The target is an NlpC/P60 domain-containing protein from the Terrabacteria group.

Target sequence: MASRSSYRLDELFQRTVQPLLGVPYRWGGASPSGFDCSGFTQYVYKKFDVSLPRTASQQFEKGTKVSTSSMQPGDLVFFDTGGGSISHVGIYMGAGKMAHAASGQGSVKINSIDWYLNHYRVVGVKRYL

Starting binder sequence: EDDMDAHIAELEELASTEEELKALADFEKFNAQFNKADSEMMGLPEAGNKDEAIIQPFLAKERVYKRKQRKAYKKLKSLVAKRLGLNQ

Computed backbone of the complex, before any changes:
């Protein structure tokens, strides 16, 4: 294993997420055969030996609270996309980017997080690392 | 408080009555309408240079369909729970 100085969170999450880009969105999905939003975060975090709960709401109930101004790569960002409660979660990747399984886009994508922060209610940010 | 997409797969397997299947079909329809609005909005130039007057009608559609989708989900969940003797 390389020394601690060789590893950056943004590089680690990028390496983990890169092979998952394009995996289809699937209700109840938690594997590379198909993901929903919280199944994707759960799968990615399993690679870091962190067992996230299955649903976005449960994932929001744990972890360390972080402000949106203090996000770091790996933080989970939770949104209400219009229904009045948490309905989406993504992984902040650093540099203004978010990795997520996007129902409307049909697959795992990396998008600008600023667009989401500006147009959906941010329920909060949680840190697990 | 539950994530609809995480739980709907189980309800899909359990749904069997005509009312339950109709509620599931409604859930699927409103999900598809949400996804269509989202896809059209995200398909606008990726530079994100569209002003709010262009974006807001799509967001309004998303809110309507997400709310209708959640209503269908709750109806389906309630019907299945009652038939199986579950209190949820």
């Amino acid at each position: 294993m390389a020394s601690r100085s060789s590893y950056r969170l943004d590089e680690l999450f990028q390496r983990t997420v890169q092979p998952l880009l394009g995996v289809p969105y699937r209700w109840g999905g938690a594997s590379p055969s198909g993901f929903d939003c919280s199944g994707f975060t759960q799968y990615v975090y399993k690679k870091f030996d962190v067992s996230l709960p299955r649903t976005a709401s449960q994932q929001f109930e744990k972890g360390t609270k972080v402000s949106t101004s203090s996000m770091q790569p790996g933080d989970l960002v939770f949104f209400d996309t219009g229904g009045g409660s948490i309905s989406h979660v993504g992984i902040y990747m650093g540099a203004g980017k978010m990795a997520h399984a996007a129902s409307g886009q049909g697959s795992v994508k990396i998008n600008s997080i600023d667009w989401y922060l500006n147009h959906y209610r941010v329920v909060g940010v949680k840190r697990y690392l | 408080e539950d994530d609809m997409d995480a739980h709907i797969a189980e309800l899909e397997e359990l749904a069997s009555t005509e009312e339950e299947l109709k509620a599931l079909a409604d859930f699927e329809k409103f999900n598809a309408q949400f996804n269509k609005a989202d896809s059209e909005m995200m398909g606008l130039p990726e530079a994100g240079n569209k002003d709010e007057a262009i974006i807001q009608p799509f967001l309004a559609k998303e809110r309507v369909y997400k709310r209708k989708q959640r209503k269908a989900y709750k109806k389906l969940k309630s019907l299945v729970a009652k038939r199986l003797g579950l209190n949820q």

Every structure and outcome here was predicted by computation, and none comes from a measurement.

## Variant 1: Asp5Asn, Met41Phe

In the starting binder, Asp5 hydrogen-bonded to target Tyr25, lay against Trp27 and paired backbones with Gly28, while binder Met41 rested on target Trp115. Changing both was predicted to be severely damaging. No reliable binding pose emerged, so contacts could not show which change was responsible.

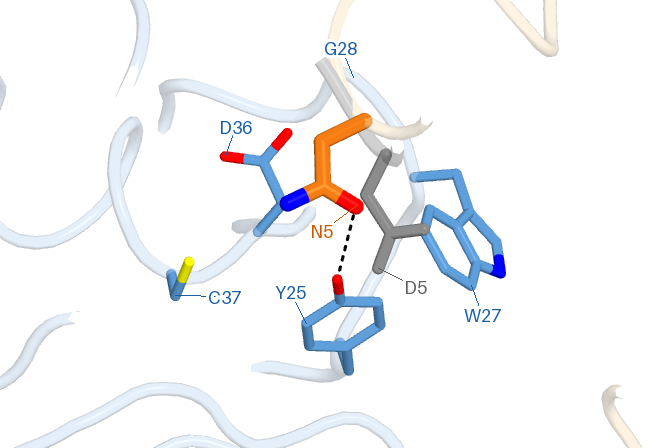
Asp5Asn near target Tyr25, Trp27 and Gly28, with the old side chain gray, the new one orange and target residues blue. Throughout, dashed lines are the polar contacts of just the one model drawn; the text goes by what most predictions agree on, which may be fewer bonds.

## Variant 2: Ala6Leu, Lys66Trp

Binder Ala6 only grazed target Gly28, Asp36, Arg54 and Thr55, and Lys66 in helix 3 lay along target Gly82 and Gly83. The modelled interaction got much weaker. The binder could not be placed with confidence, perhaps because one or both larger side chains lacked room.

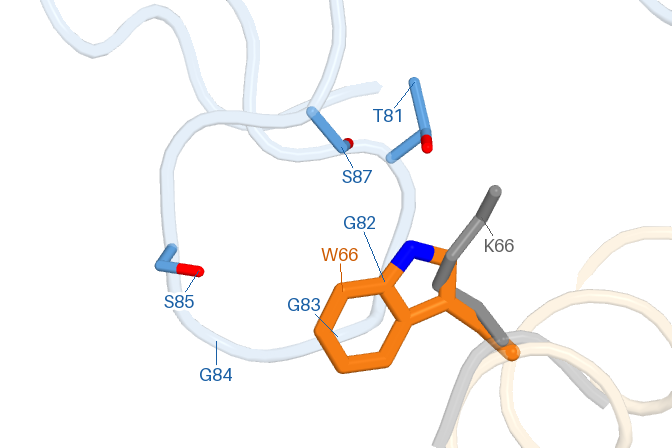
Lys66Trp, laid onto the earlier pose, beside target Gly82 and Gly83.

## Variant 3: Ala6Pro, Phe27Tyr

This variant changed the lightly engaged Ala6 together with Phe27, which leaned on target Trp27. The pair was predicted to be highly damaging, and no dependable pose was found. Proline removes a backbone NH and tyrosine adds a polar hydroxyl, either of which might have interfered.

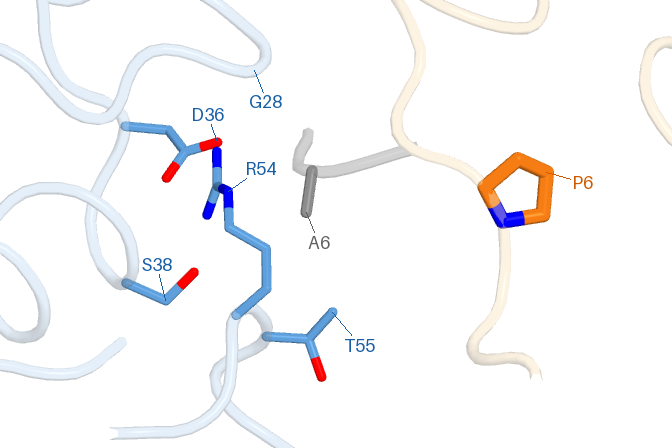
Ala6Pro, laid onto the earlier pose, near target Asp36, Arg54 and Thr55.

## Variant 4: Asp5Tyr, Ala6Asp, Met42Lys, Ile55Gln

Binder Asp5 and Ala6 sat by the target's Tyr25 to Gly28 loop, while binder Met42 and Ile55 both touched target Trp115. A far weaker modelled interaction followed, with no trustworthy pose. Putting polar groups against an indole ring could be costly, but the four changes cannot be separated.

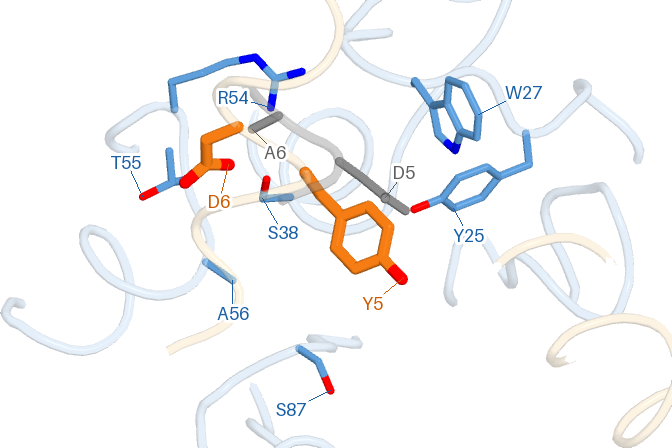
Asp5Tyr and Ala6Asp, laid onto the earlier pose, near target Tyr25, Trp27 and Thr55.

## Variant 5: Glu18Pro, Pro45Val

Neither Glu18 nor Pro45, both in binder helix 2, had a lasting contact with the target. Replacing them was predicted to be advantageous, and this became the running best.

Val45 settled against target Trp115, and the backbone of binder Ala6 gained a hydrogen bond to target Asp36. Valine plausibly extended the hydrophobic cover over the indole. Pro18 made no steady contact, though an effect through the binder's fold cannot be excluded.

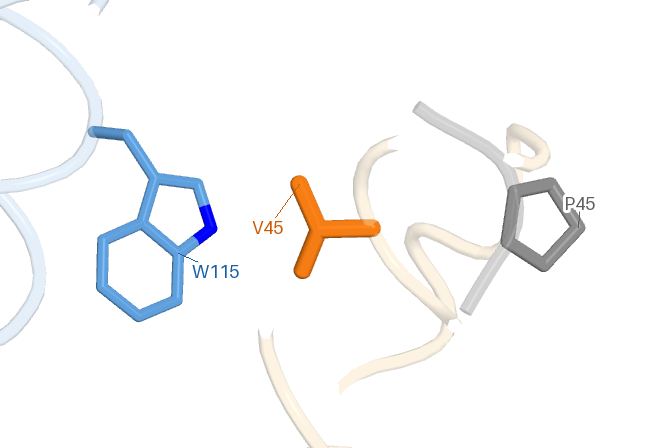
Pro45Val beside target Trp115, with the old binder laid onto the new pose.

## Variant 6: Ile8Met, Gln69Glu

Ile8 in helix 1 touched target Trp27, whereas binder Gln69 had no consistent partner on the target. The modelled interaction got stronger, and both changes were carried forward. Met8 still met the same tryptophan and Glu69 stayed unengaged. Flexible methionine may follow the ring better than branched isoleucine, but the contacts do not explain the gain.

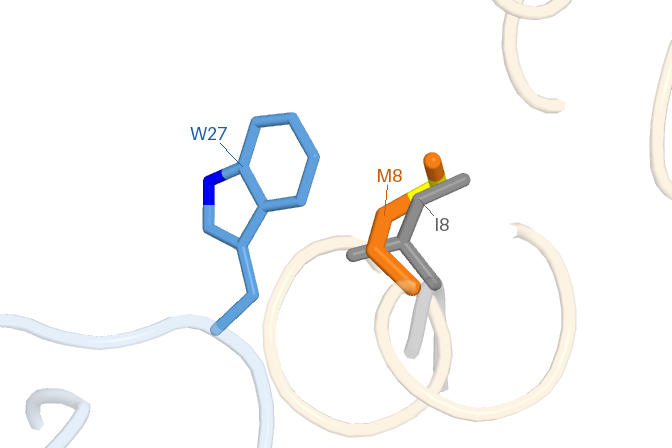
Ile8Met next to target Trp27.

## Variant 7: Glu1Lys, Gln56Lys

Binder Glu1 and Gln56 only brushed target Ile86 and His119, respectively. Compared with the running best, the two lysines were predicted to be damaging. Lys1 reached target Ser57 and Lys56 held no steady contact, which offers no clear explanation.

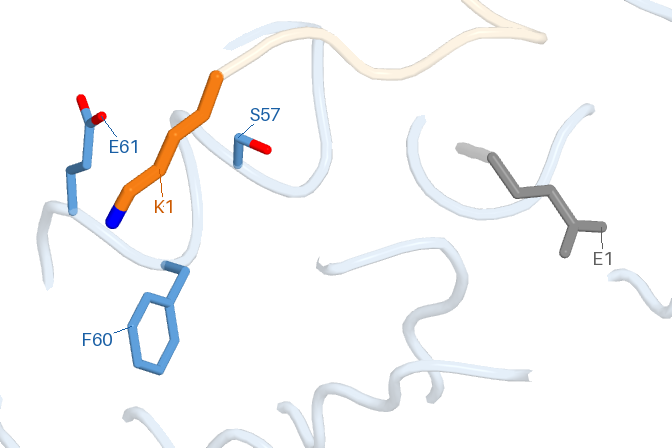
Glu1Lys near target Ser57, Phe60 and Glu61, with the old binder laid onto the new pose.

## Variant 8: Glu1Gln, Asp5Pro, Asn35Thr, Gln56His

Binder Glu1 and Gln56 were peripheral, but Asp5 hydrogen-bonded to target Tyr25, and Asn35 to target Ser103 and the Gly104 backbone. The modelled interaction weakened sharply.

Pro5 and Thr35 stayed in contact but lost those bonds, and binder Asp3 loosened its hold on target Ala56 and Ser57. A new bond from Gln1 to target Ser57 apparently could not compensate.

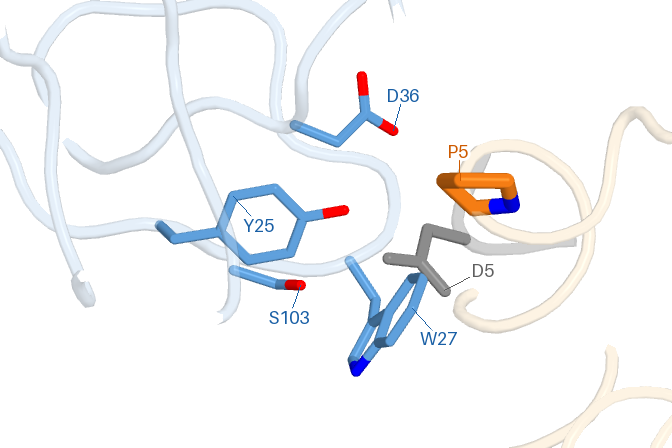
Asp5Pro among target Tyr25, Trp27 and Asp36.

## Variant 9: Asp5Pro, Glu52Leu

Binder Asp5 and Glu52 hydrogen-bonded to target Tyr25 and His119, respectively. Making both nonpolar was predicted to be very damaging. Pro5 kept the backbone pairing with target Gly28, but both side-chain bonds vanished, as did the bond from binder Asp3 to target Ala56. Nonpolar contact was probably a poor substitute.

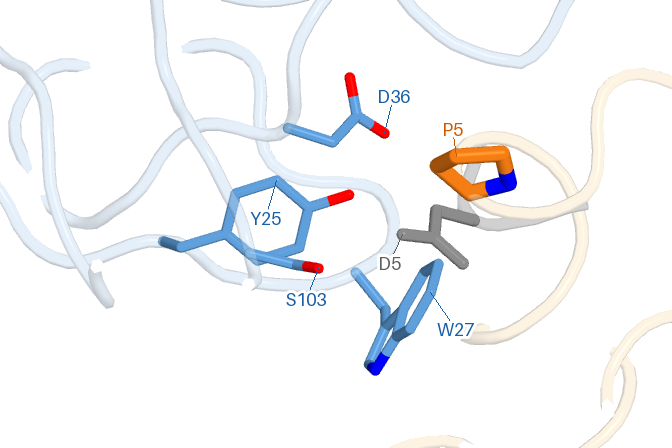
Asp5Pro with target Tyr25, Trp27, Asp36 and Ser103.

## Variant 10: Met42Trp, Glu62Leu

Binder Met42 lay against target Gln105 and Trp115, and binder Glu62 hydrogen-bonded to target Tyr120. With these changes the modelled interaction got weaker.

Trp42 also reached target Asn111 and Tyr116. However, target Tyr120 lost its bonds to binder positions 62 and 38, and binder Asn35 lost its bond to target Gly104. The broader packing seems not to have repaid those polar losses.

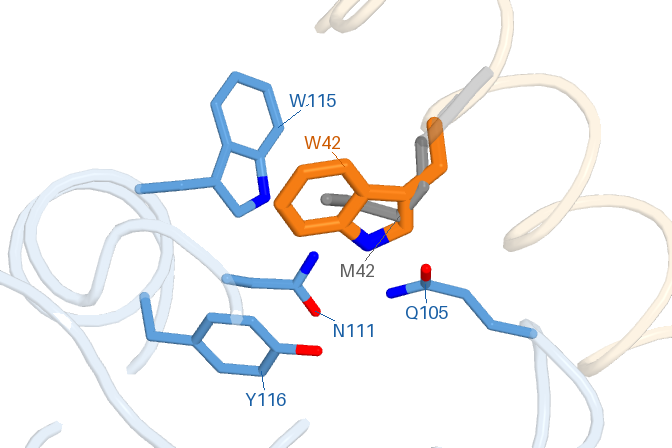
Met42Trp among target Gln105, Asn111, Trp115 and Tyr116.

## Variant 11: Asp2Tyr, Glu12Trp

Binder Asp2 had no stable contact, and Glu12 merely skimmed target Trp27. Aromatic residues here were predicted to be strongly damaging. Trp12 did rest on that tryptophan, but binder Asp3 and Arg70 lost hydrogen bonds to target Ser57 and Ser85, respectively. The added bulk may have shifted how the binder sat.

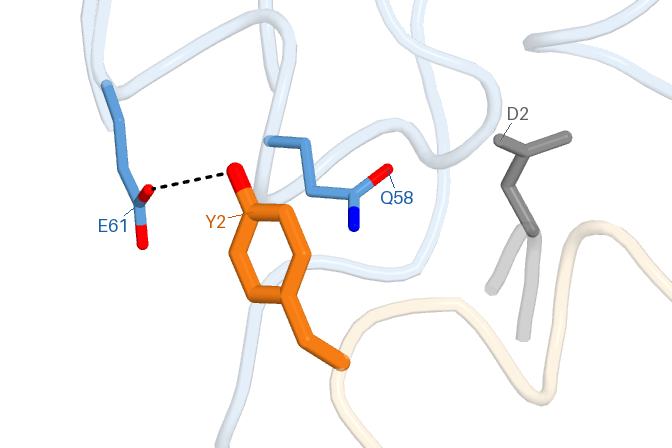
Asp2Tyr near target Gln58 and Glu61, with the old binder laid onto the new pose.

## Variant 12: Asp5Glu, Ala6Pro, Met8Ile, Phe34Tyr

In the running best, Asp5 bonded to target Tyr25, Ala6 made only glancing contacts, Met8 touched target Trp27 and Phe34 touched target Thr81. The combination weakened the modelled interaction.

Glu5 kept the tyrosine bond, Pro6 met target Arg54 and Thr55, and Tyr34 bonded to target Thr81. However, Glu5 came close to the like charge of target Asp36, and binder Arg70 lost its bond to target Gly83. Either could have contributed, as could the return to Ile8.

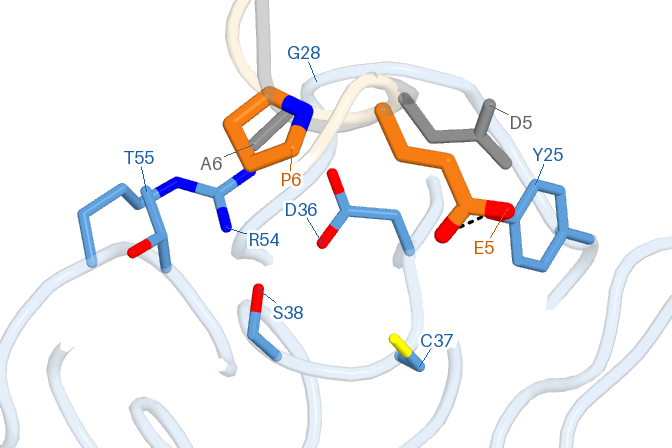
Asp5Glu and Ala6Pro near target Tyr25, Asp36, Arg54 and Thr55.

## Variant 13: Asn35His, Lys66Gln

Binder Asn35 bonded to target Ser103 and Gly104, and binder Lys66 lined target Gly82 and Gly83. Replacing both was predicted to be severely damaging. The pose became uncertain. A histidine ring may be unable to reproduce the amide's bonds so close to the target backbone, although that change was not isolated.

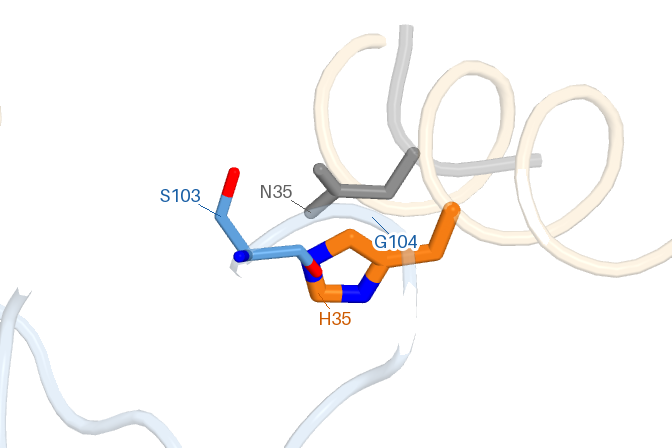
Asn35His beside target Ser103 and Gly104.

## Variant 14: Asn35Thr, Asp38Leu

Binder Asn35 and Asp38, a helical turn apart, both touched target Gly104 and bonded to target Ser103 and Tyr120, respectively. The modelled interaction became far weaker. Thr35 hardly reached the loop, Leu38 kept only the packing, and binder Asp3 lost bonds to the target backbone. This patch probably needs polar groups of suitable reach.

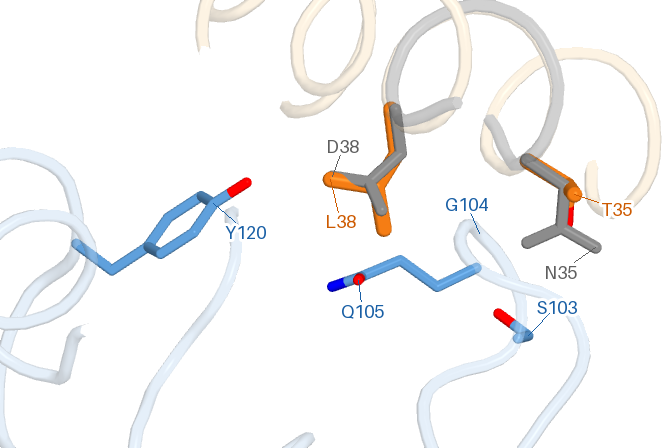
Asn35Thr and Asp38Leu near target Ser103, Gly104 and Tyr120.

## Variant 15: Asp3Tyr, Asp5Arg, Ala6Val, Leu59Met

Binder Asp3 hydrogen-bonded along target Thr55, Ala56 and Ser57. Binder Asp5 and Ala6 lay by target Gly28, and Leu59 touched target His119 and Tyr120. The set was predicted to be highly damaging.

Met59 kept its partners, but Tyr3 and Val6 were disengaged and Arg5 moved to target Gln58. Losing both aspartate anchors is the likeliest cause, despite a new bond from binder His7 to target Asp36.

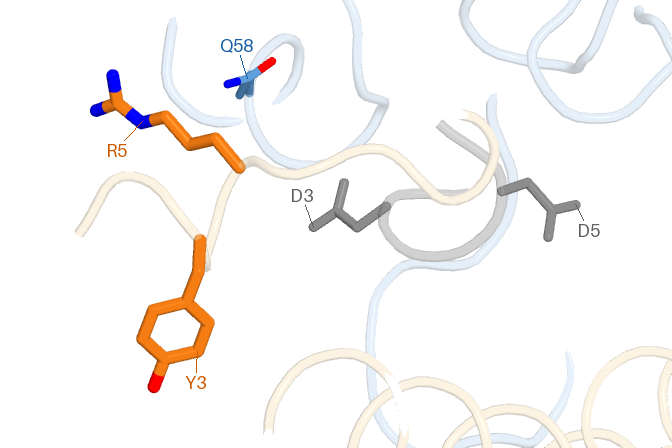
Asp5Arg and Asp3Tyr near target Gln58, with the old binder laid onto the new pose.

## Variant 16: Phe27Met, Met42Tyr, Glu62Gln, Arg70Ile

Binder Phe27, Met42 and Glu62 met target Trp27, Trp115 and Tyr120, respectively, while binder Arg70 bonded to target Ser85 and the Gly83 backbone. The modelled interaction lost a great deal of strength.

Met27 and Gln62 kept their partners. Tyr42 traded its packing for a bond to target Asn111, and Ile70 touched target Gly83 without bonding, so suspicion falls mainly on those two changes.

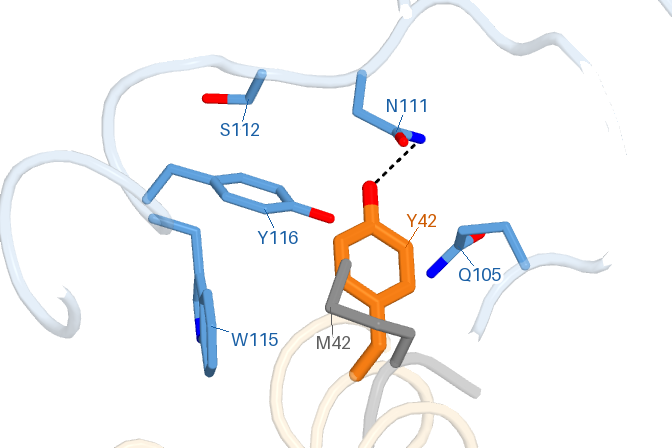
Met42Tyr near target Gln105, Asn111 and Trp115.

## Variant 17: Phe27Met, Glu62Trp, Lys66Tyr, Arg70Ser

Besides Phe27 on target Trp27, this variant changed the face of helix 3 that met target Tyr120 and the Gly82 to Ser85 loop. It was predicted to be very damaging, and gave no convincing pose. Large rings may have crowded the loop, while serine lacks arginine's reach.

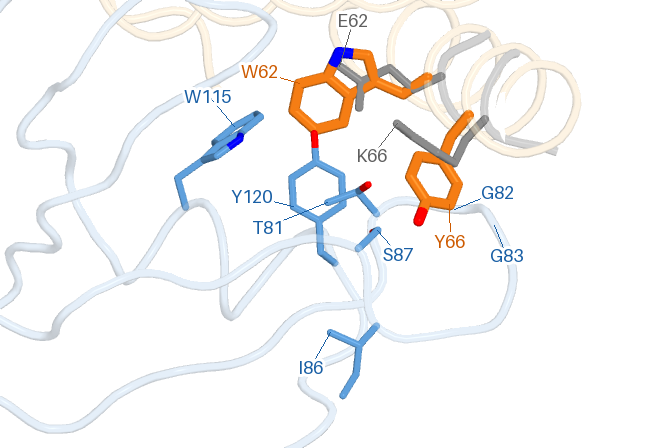
Lys66Tyr and Glu62Trp, laid onto the earlier pose, near target Gly82, Gly83 and Tyr120.

## Variant 18: Asp2Trp, Ala9Tyr

Binder Asp2 had no steady partner, and Ala9 sat at the edge of target Trp27 and Gly28. Enlarging both left the modelled interaction much weaker. Tyr9 gained contact with target Gly28 and Arg54, but binder Asp3 lost its bonds to target Ala56 and Ser57. As in variant 11, nearby aromatics may have displaced that aspartate.

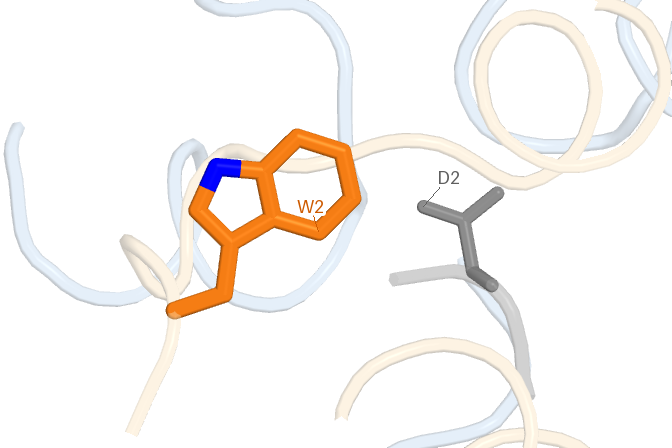
Asp2Trp, with the old binder laid onto the new pose and no target residue close enough to draw.

## Variant 19: Ala6Glu, Glu12Asn, Glu28Lys, Ser39Gly

Binder Ala6 lightly touched the area around target Asp36 and Thr55. Binder Glu12 grazed target Trp27, Glu28 rested on it, and Ser39 skimmed target Gly104. Together the changes were predicted to be advantageous, and all were kept.

Glu6 hydrogen-bonded to target Ser38 and the Ala56 backbone and lay against Thr55, despite approaching the negatively charged Asp36. Binder Lys28 stayed on the tryptophan, Asn12 had no steady contact and Gly39 remained marginal. Glutamate's long polar side chain is the most visible explanation, though it was never tested alone.

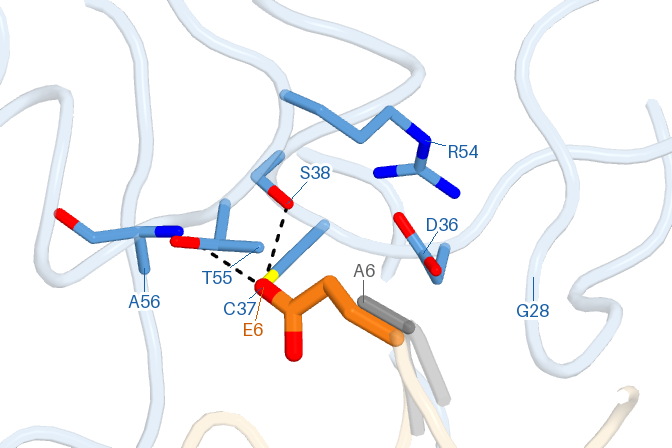
Ala6Glu among target Asp36, Ser38, Thr55 and Ala56.

## The final design and what the target wants

Variant 19 was the best overall, with a modelled interaction far stronger than that of the starting binder. It carried Ala6Glu, Ile8Met, Glu12Asn, Glu18Pro, Glu28Lys, Ser39Gly, Pro45Val and Gln69Glu.

Final binder sequence: EDDMDEHMAELNELASTPEELKALADFKKFNAQFNKADGEMMGLVEAGNKDEAIIQPFLAKERVYKRKERKAYKKLKSLVAKRLGLNQ

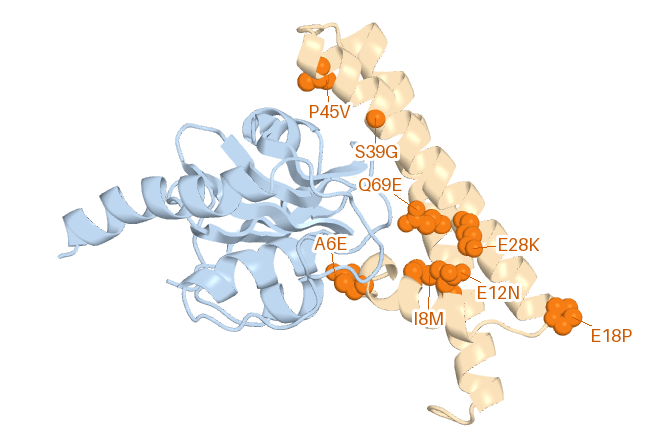
The final complex, with the target pale blue, the binder pale orange and side chains that differ from the start as orange spheres.

Every variant combined changes, so preferences at single positions are inferences. The predictions favor covering two target tryptophans with largely nonpolar surface: Trp27 with binder Met8, Phe27 and Lys28, and Trp115 with binder Met41, Met42, Val45 and Ile55.

Around those patches they favor well-placed polar side chains. Binder Asp3, Asp5 and Glu6 supply carboxylates for target Tyr25, Ser38 and Thr55 to Ser57, and binder Asn35 supplies an amide for target Ser103 and Gly104. Binder Asp38, Glu52 and Glu62 bond to target His119 or Tyr120, while the long side chains of binder Lys66 and Arg70 follow the target's glycine-rich loop.

The predictions argue against trading these hydrogen bonds for hydrophobic bulk, replacing binder Asp5 or Asn35 even with similar residues, or adding large aromatics near the binder's N-terminus. New contacts were favored when the existing polar anchors stayed in place.